# Shaping a minibinder against GemA

The target is the regulatory protein GemA from Cardiobacterium, or possibly one domain of it. Its site spans several helices and loops, where hydrophobic patches lie among many arginines and lysines.

Target sequence: MYIGNQTARIHIGKARLGMDDDTYRAFLQRLTGKSSSKDMSTGQRARVLMEMTRLGAFKDARRPLTRQQRACLGKWYDLRKRGIVQSKDKSSFNRYIKRHFGKNNLADLADDETNKLYNMLEGWLQGATESA

The binder has 94 residues and meets the site with three helices.

Starting sequence: NEEEEEIEEEIDEEVKKIMKAIESIMYALFDLLDIVEKAYNSSKVSKKEKKILKEIIAVLEFIILILANIYFSPDFYEFLYEELLEEIEEEEEE

Here is the predicted structure of the unmutated complex.
């Protein structure tokens, strides 16, 4: 989940943006009035992370999935709609992904893992349809 | 196929609009927080007024936290995506 360790994620963002300490402190001061992430509130840390994302440190939060990952999501929806998978809970897909690939969610899959997932879901859907 | 791809891209674009609206709300809340914090630190506000401003700051921080969790979560994107898929199917069936 997003909230895990905001301070650690901010330090990753600093490194990815190539900020030296003086630039980083000025950046934090401009956004929050604080010079260290440890002195900031959770809301202030969220503001910093949003700005780092806008600057390119992290994936665009508005489009977190690739096209092939979205295709996987569509196949999971098909499995749910047909009653092949019983859960309305979003965590069931994440548990399936964790079990087969060791990743926490769909967005974390590499391209080859995403292709494997797609083929697994399509085969599952096709097999269940033929059995019915 | 290209029809499924067009529907998928249309849904993705619609979810992106919703995420941008959340983003805009968050930026507005950051601006409001700046204003309230400036007032809280002013020597011209009474002790009673500072207490009220502190409570407002706490509420704003909590709302920002909730929105940030939603905004940065791929699970929320997936939820919206599936809801829009279901909406399209309901329109086709009358």
């Amino acid at each position: 989940m997003y909230i895990g360790n905001q301070t650690a994620r901010i330090h990753i963002g600093k490194a990815r943006l190539g900020m030296d300490d003086d630039t980083y402190r000025a950046f934090l001061q401009r956004l929050t009035g604080k010079s260290s992430s440890k002195d900031m509130s959770t809301g202030q840390r969220a503001r910093v992370l949003m700005e780092m994302t806008r600057l390119g440190a992290f994936k665009d939060a508005r489009r977190p999935l690739t096209r092939q990952q979205r295709a996987c999501l569509g196949k999971w929806y098909d499995l749910r709609k047909r009653g092949i998978v019983q859960s309305k809970d979003k965590s069931s897909f994440n548990r399936y992904i964790k079990r087969h690939f060791g990743k926490n969610n769909l967005a974390d899959l590499a391209d080859d893992e995403t292709n494997k997932l797609y083929n697994m879901l399509e085969g599952w859907l096709q097999g269940a349809t033929e059995s019915a | 196929n290209e029809e499924e791809e067009e529907i998928e891209e249309e849904i993705d674009e619609e979810v992106k609009k919703i995420m941008k609206a959340i983003e805009s709300i968050m930026y507005a809340l950051f601006d409001l927080l700046d204003i309230v914090e400036k007032a809280y630190n002013s020597s011209k506000v009474s002790k009673k007024e500072k207490k009220i401003l502190k409570e407002i700051i706490a509420v704003l921080e909590f709302i920002i936290l909730i929105l940030a969790n939603i905004y940065f979560s791929p699970d929320f994107y997936e939820f919206l995506y599936e809801e829009l898929l279901e909406e399209i199917e309901e329109e086709e069936e009358e």

All structures and binding effects here are predicted by computation, and none is measured. Each mutant is built from and compared with the current lead, the best design so far.

## The second and third helices

Problem. Binder E61 hydrogen-bonds to target S41 and the G43 backbone. Binder Y77 rests on target P64, L65 and R70, while binder E89 hydrogen-bonds to the target's own Y77 and pairs with its K81. Is E61→S + Y77→L + E89→Q deleterious to binding?

Solution. Yes, it is predicted to be severely deleterious, and the start remains the current lead. No reliable pose emerges. Shorter reach, a lost ring and a lost charge could each contribute.

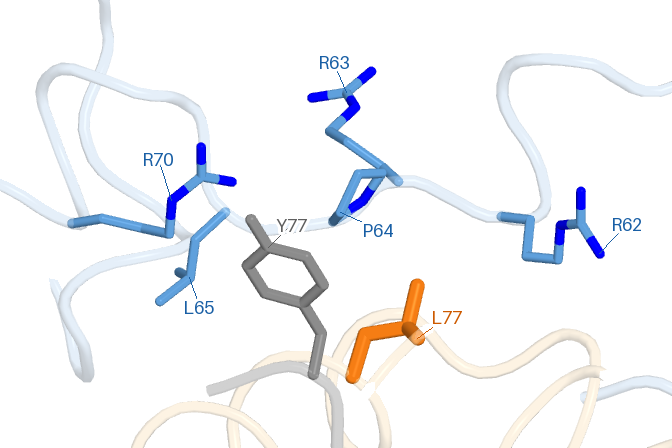
Binder Y77→L near target R62, R63, P64, L65 and R70, with the old side chain gray, the new one orange and target residues blue. The close-ups each come from a single predicted structure, whose polar contacts are dashed; the description keeps to bonds found in a majority of the models.

Problem. Binder N69, in helix 2, lies against target I3. Judge N69→L: does binding drop?

Solution. No, predicted binding holds steady, and the current lead stays. Leucine touches target Y2 instead, perhaps trading one modest contact for another.

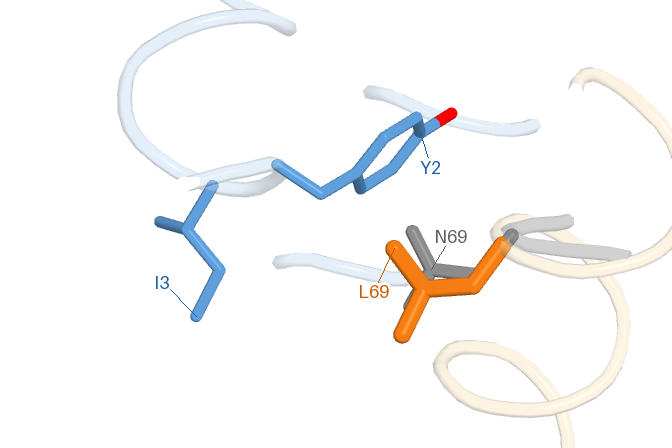
Binder N69→L beside target Y2 and I3.

## Around target G43, R47 and R62

Problem. In helix 1, binder M19 touches target R62, binder F30 covers target R47 and M50, and binder D34 forms a salt bridge with that R47. How would binding shift with M19→Y + F30→Y + D34→E?

Solution. It would likely weaken sharply, so the mutant is dropped. The model cannot place the binder with confidence, leaving no contacts to show which substitution is responsible.

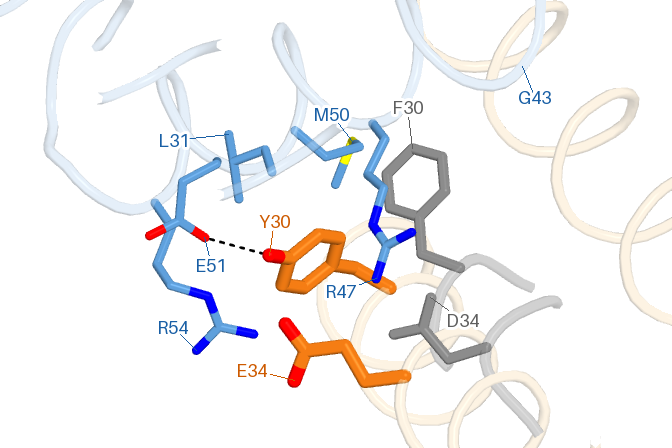
Binder F30→Y + D34→E with target L31, G43, R47, M50, E51 and R54.

Problem. Binder I64, in helix 2, sits against target G43. Is I64→F an improvement or a regression?

Solution. A large predicted regression, with no dependable pose, so isoleucine stays. Glycine lets a neighboring helix come very close, and a phenyl ring probably needs more room than that leaves.

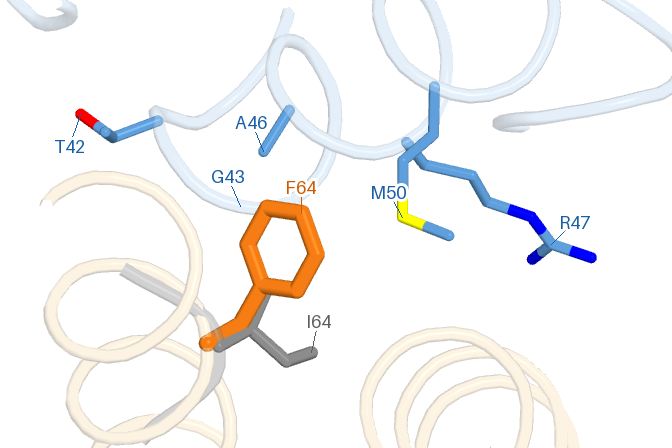
Binder I64→F, laid onto the current lead's pose, with target T42, G43, A46, R47 and M50.

## Along the target helix bearing R70

Problem. Binder E8, in helix 1, pairs with target R70. In helix 3, binder Y77 contacts target P64, L65 and R70, and binder L85 meets target Y77. Is E8→A + Y77→K + L85→R harmful or helpful to the complex?

Solution. Very harmful in the prediction, and it is discarded. No convincing pose forms. Removing an acid and adding two bases plausibly repels this basic surface, though lost packing could matter as much.

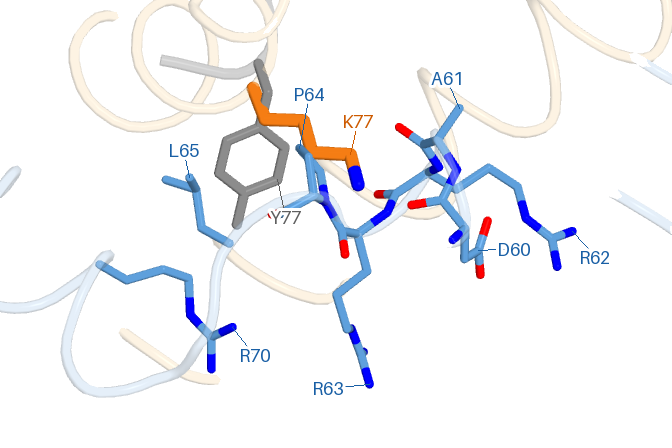
Binder Y77→K, laid onto the current lead's pose, with target D60, A61, R62, R63, P64, L65 and R70.

Problem. Binder D34 pairs with target R47, binder Y77 lies on target P64, L65 and R70, and binder F79 touches target K90. Is D34→Y + Y77→W + F79→L deleterious?

Solution. Yes, computed binding is weaker, and the current lead stands. Binder Y34 and L79 make no lasting contact, while the tryptophan shifts to target A61 and R62. The larger ring may fit the tyrosine's place poorly, but all three positions lose their former partners.

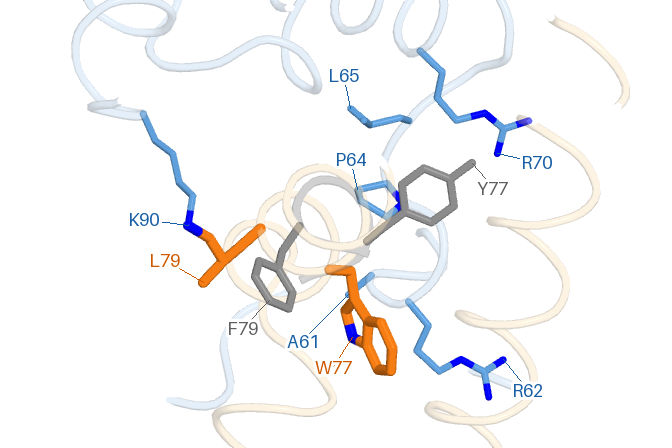
Binder Y77→W + F79→L with target A61, R62, P64, L65, R70 and K90.

Problem. Binder E82, in helix 3, touches target L73 and forms a salt bridge with target R80. Judge E82→I: does binding drop?

Solution. No, it holds steady in the model, and the substitution is not adopted. Isoleucine contacts target L73 and Y77, so added hydrophobic packing may offset the lost bridge.

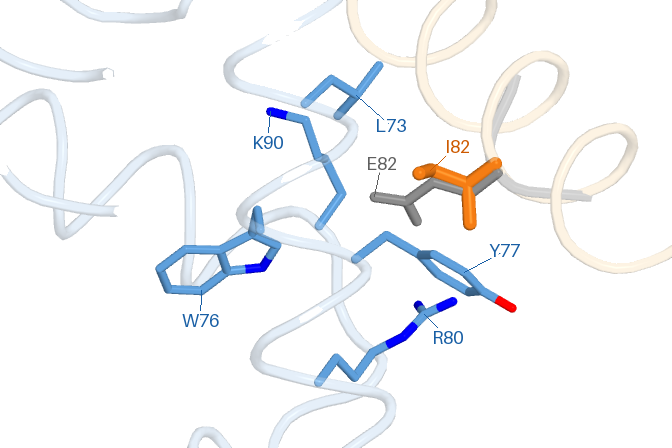
Binder E82→I with target L73, W76, Y77, R80 and K90.

## The target's N-terminus and central loop

Problem. Binder L65, in helix 2, leans on target T42. How would binding shift with L65→K?

Solution. It is predicted to strengthen, and this mutant becomes the current lead. Lysine keeps target T42 and also reaches target I3. It forms no salt bridge with the target, so the benefit may come from its long carbon chain, which can pack while the charged tip stays in water.

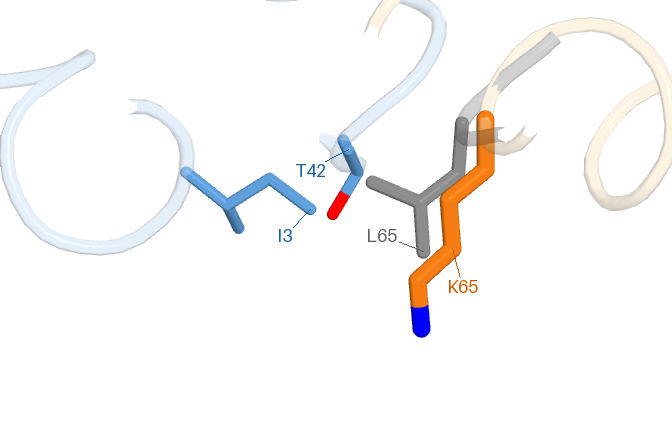
Binder L65→K beside target I3 and T42.

Problem. Binder Y77 now rests on target P64 and L65. Is Y77→Q an improvement or a regression?

Solution. A steep regression in predicted binding, so tyrosine stays. The binder has no trustworthy pose. This substitution isolates the position and suggests that a flexible polar chain cannot replace a broad ring against proline and leucine.

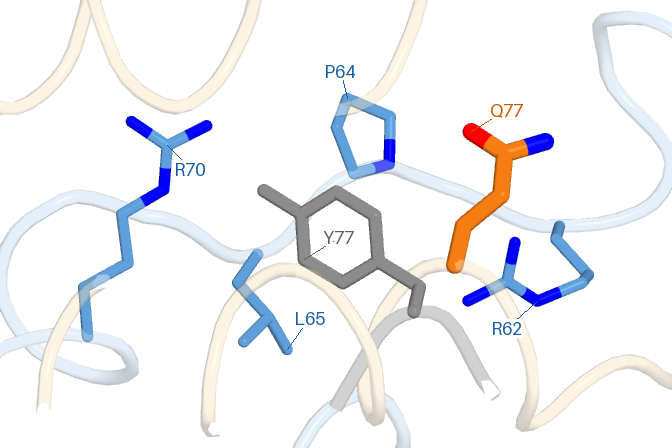
Binder Y77→Q with target R62, P64, L65 and R70.

Problem. Binder K16, in helix 1, sits near the similarly charged target R63. In helix 3, binder E78 touches target L65, L73 and L106, while binder E82 meets target L73 and R80. Is K16→Q + E78→M + E82→D harmful or helpful?

Solution. Helpful, the prediction says, and all three enter the current lead. Glutamine only grazes target R62 and R63, methionine lies against target L73 and L106, and aspartate bridges to target R80 and K90. Relieved repulsion, a nonpolar partner for the leucines and an extra charge pair are all plausible causes, but none is isolated. The gain comes although binder E5 and E13 lose salt bridges.

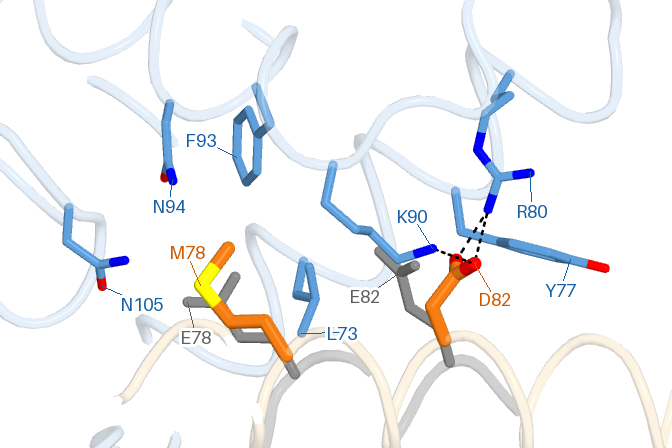
Binder E78→M + E82→D with target L73, Y77, R80, K90, F93, N94 and N105.

## Target M50 and the neighboring loop

Problem. Binder Y71, in helix 2, contacts target M50, A61 and R62. Is Y71→F deleterious?

Solution. No, it is predicted to be neutral, and the current lead is unchanged. Phenylalanine keeps target A61 and R62, which suggests that the hydroxyl is dispensable.

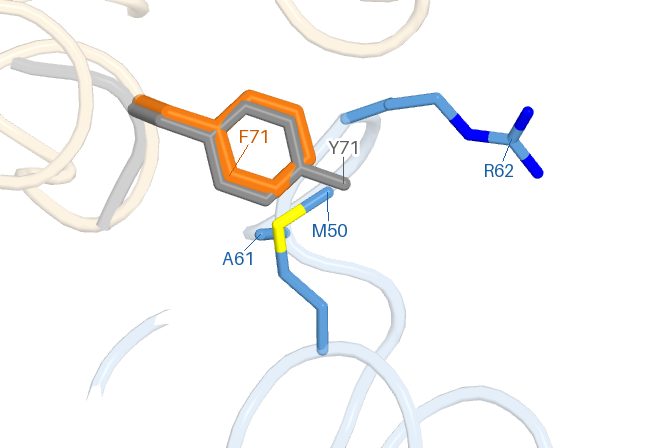
Binder Y71→F with target M50, A61 and R62.

Problem. Take the same binder tyrosine, against target M50, A61 and R62. Judge Y71→I: does binding drop?

Solution. Yes, modelled binding drops greatly, and tyrosine is retained. Isoleucine makes no persistent target contact, and neighboring binder F72 loses target L49. Since phenylalanine is tolerated, the position seems to need a ring's reach and flat shape, beyond simple hydrophobicity.

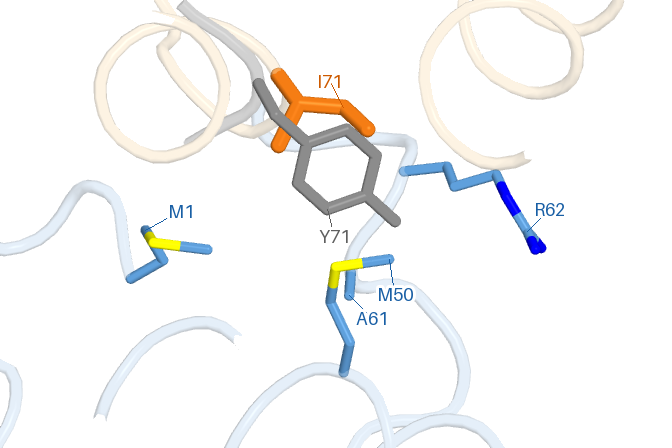
Binder Y71→I with target M1, M50, A61 and R62.

Problem. Binder I64 meets target G43; binder Y71 meets target M50, A61 and R62; and binder Y77 meets target P64, L65 and R70. How would binding shift with I64→D + Y71→R + Y77→W?

Solution. It is expected to weaken drastically, and the mutant is set aside. No reliable complex emerges. Two packing residues become charged and a third grows, so several faults may combine.

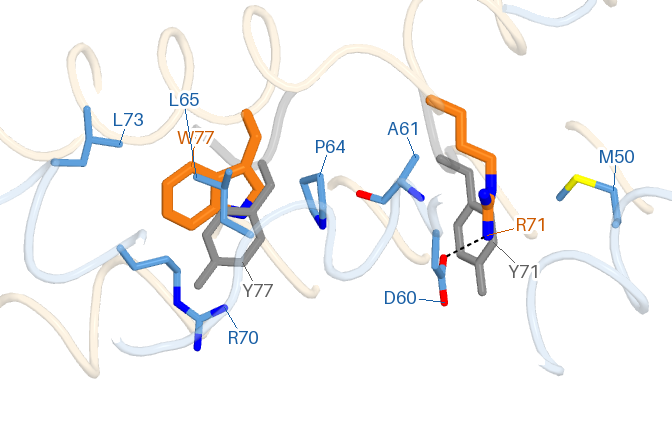
Binder Y71→R + Y77→W with target M50, D60, A61, P64, L65, R70 and L73.

Problem. Binder M19, in helix 1, lies along target R62. Is M19→Y an improvement or a regression?

Solution. A predicted improvement, which becomes the current lead. Tyrosine still contacts target R62, and an aromatic face may suit arginine's flat, charged group better. Elsewhere, binder F30 gains target A46 and binder D31 pairs with target R47. The earlier loss with M19→Y + F30→Y + D34→E therefore probably owes more to one or both of the other substitutions, although the surrounding sequence differs.

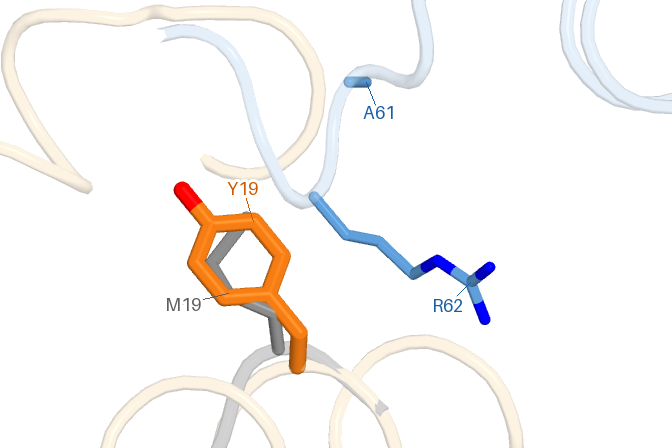
Binder M19→Y beside target A61 and R62.

Problem. Binder E4, in helix 1, only brushes target K75, and binder I70, in helix 2, has no regular target partner. Binder Y77 covers target P64, L65 and R70. Is E4→Y + I70→T + Y77→Q harmful or helpful?

Solution. Very harmful by computation, and it is not kept. The pose is again uncertain. Y77→Q alone has a similar effect in an earlier lead and could explain this, so we learn little about its companions.

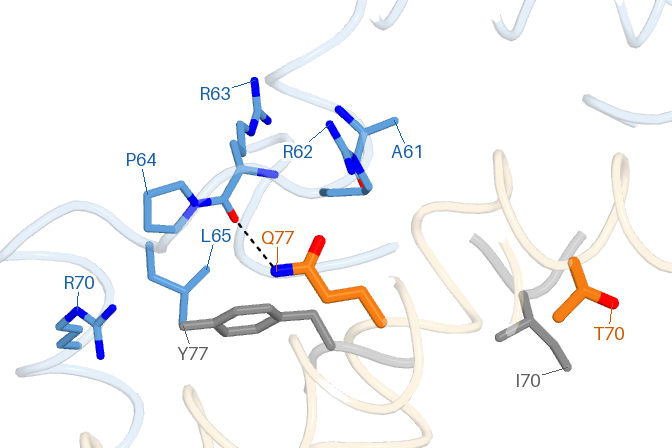
Binder I70→T + Y77→Q with target A61, R62, R63, P64, L65 and R70.

Problem. Binder M26, in helix 1, touches target M50. Is M26→I deleterious?

Solution. Yes, it is predicted to be deleterious, so methionine stays. Isoleucine still touches target M50, but binder F30 loses target A46 and binder D31 loses its bridge to target R47. The stiffer, branched side chain may alter how this stretch of helix settles.

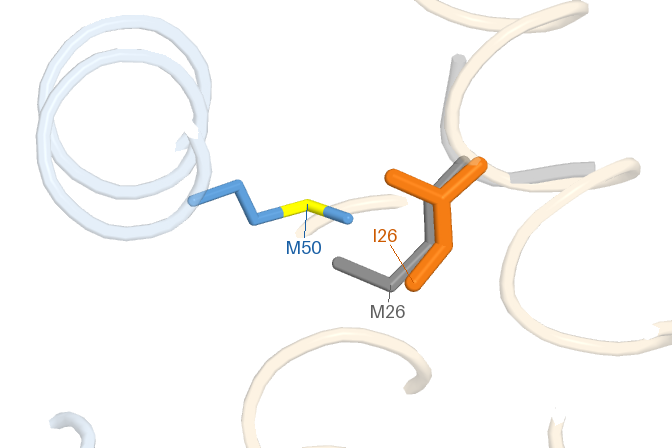
Binder M26→I beside target M50.

## The whole interface

The best design carries K16→Q + M19→Y + L65→K + E78→M + E82→D. It is predicted to bind far better than the start, with a confidently modelled interface.

Final sequence: NEEEEEIEEEIDEEVQKIYKAIESIMYALFDLLDIVEKAYNSSKVSKKEKKILKEIIAVLEFIIKILANIYFSPDFYMFLYDELLEEIEEEEEE

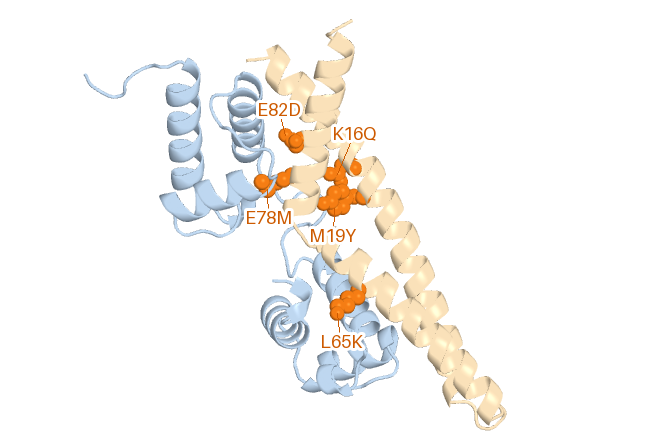
The final complex, with the target pale blue, the binder pale orange and side chains that differ from the start as orange spheres.

What does GemA want from a binder? The predictions favor aromatic rings along its central loop: binder Y77 against target P64, L65 and R70, tyrosine or phenylalanine at binder position 71 against target A61 and R62, and binder Y19 against target R62. They also favor a flexible methionine at binder 26, which joins binder Y27, F30 and F72 around target M50. Isoleucine suits binder 64, opposite target G43, and lysine suits binder 65, reaching target I3 and T42.

Around this packing, the favored design offers acids to the target's basic residues. Neutral Q16, hydrophobic M78 and acidic D82 on the binder are supported as a group, while binder positions 69 and 82 each tolerate a hydrophobic replacement without gain.

The predictions argue against removing the ring at binder 71 or 77, putting a bulky ring at 64, or using isoleucine at 26. Tryptophan at binder 77 and added positive charge on helix 3 also look unpromising, though both appear only alongside other substitutions.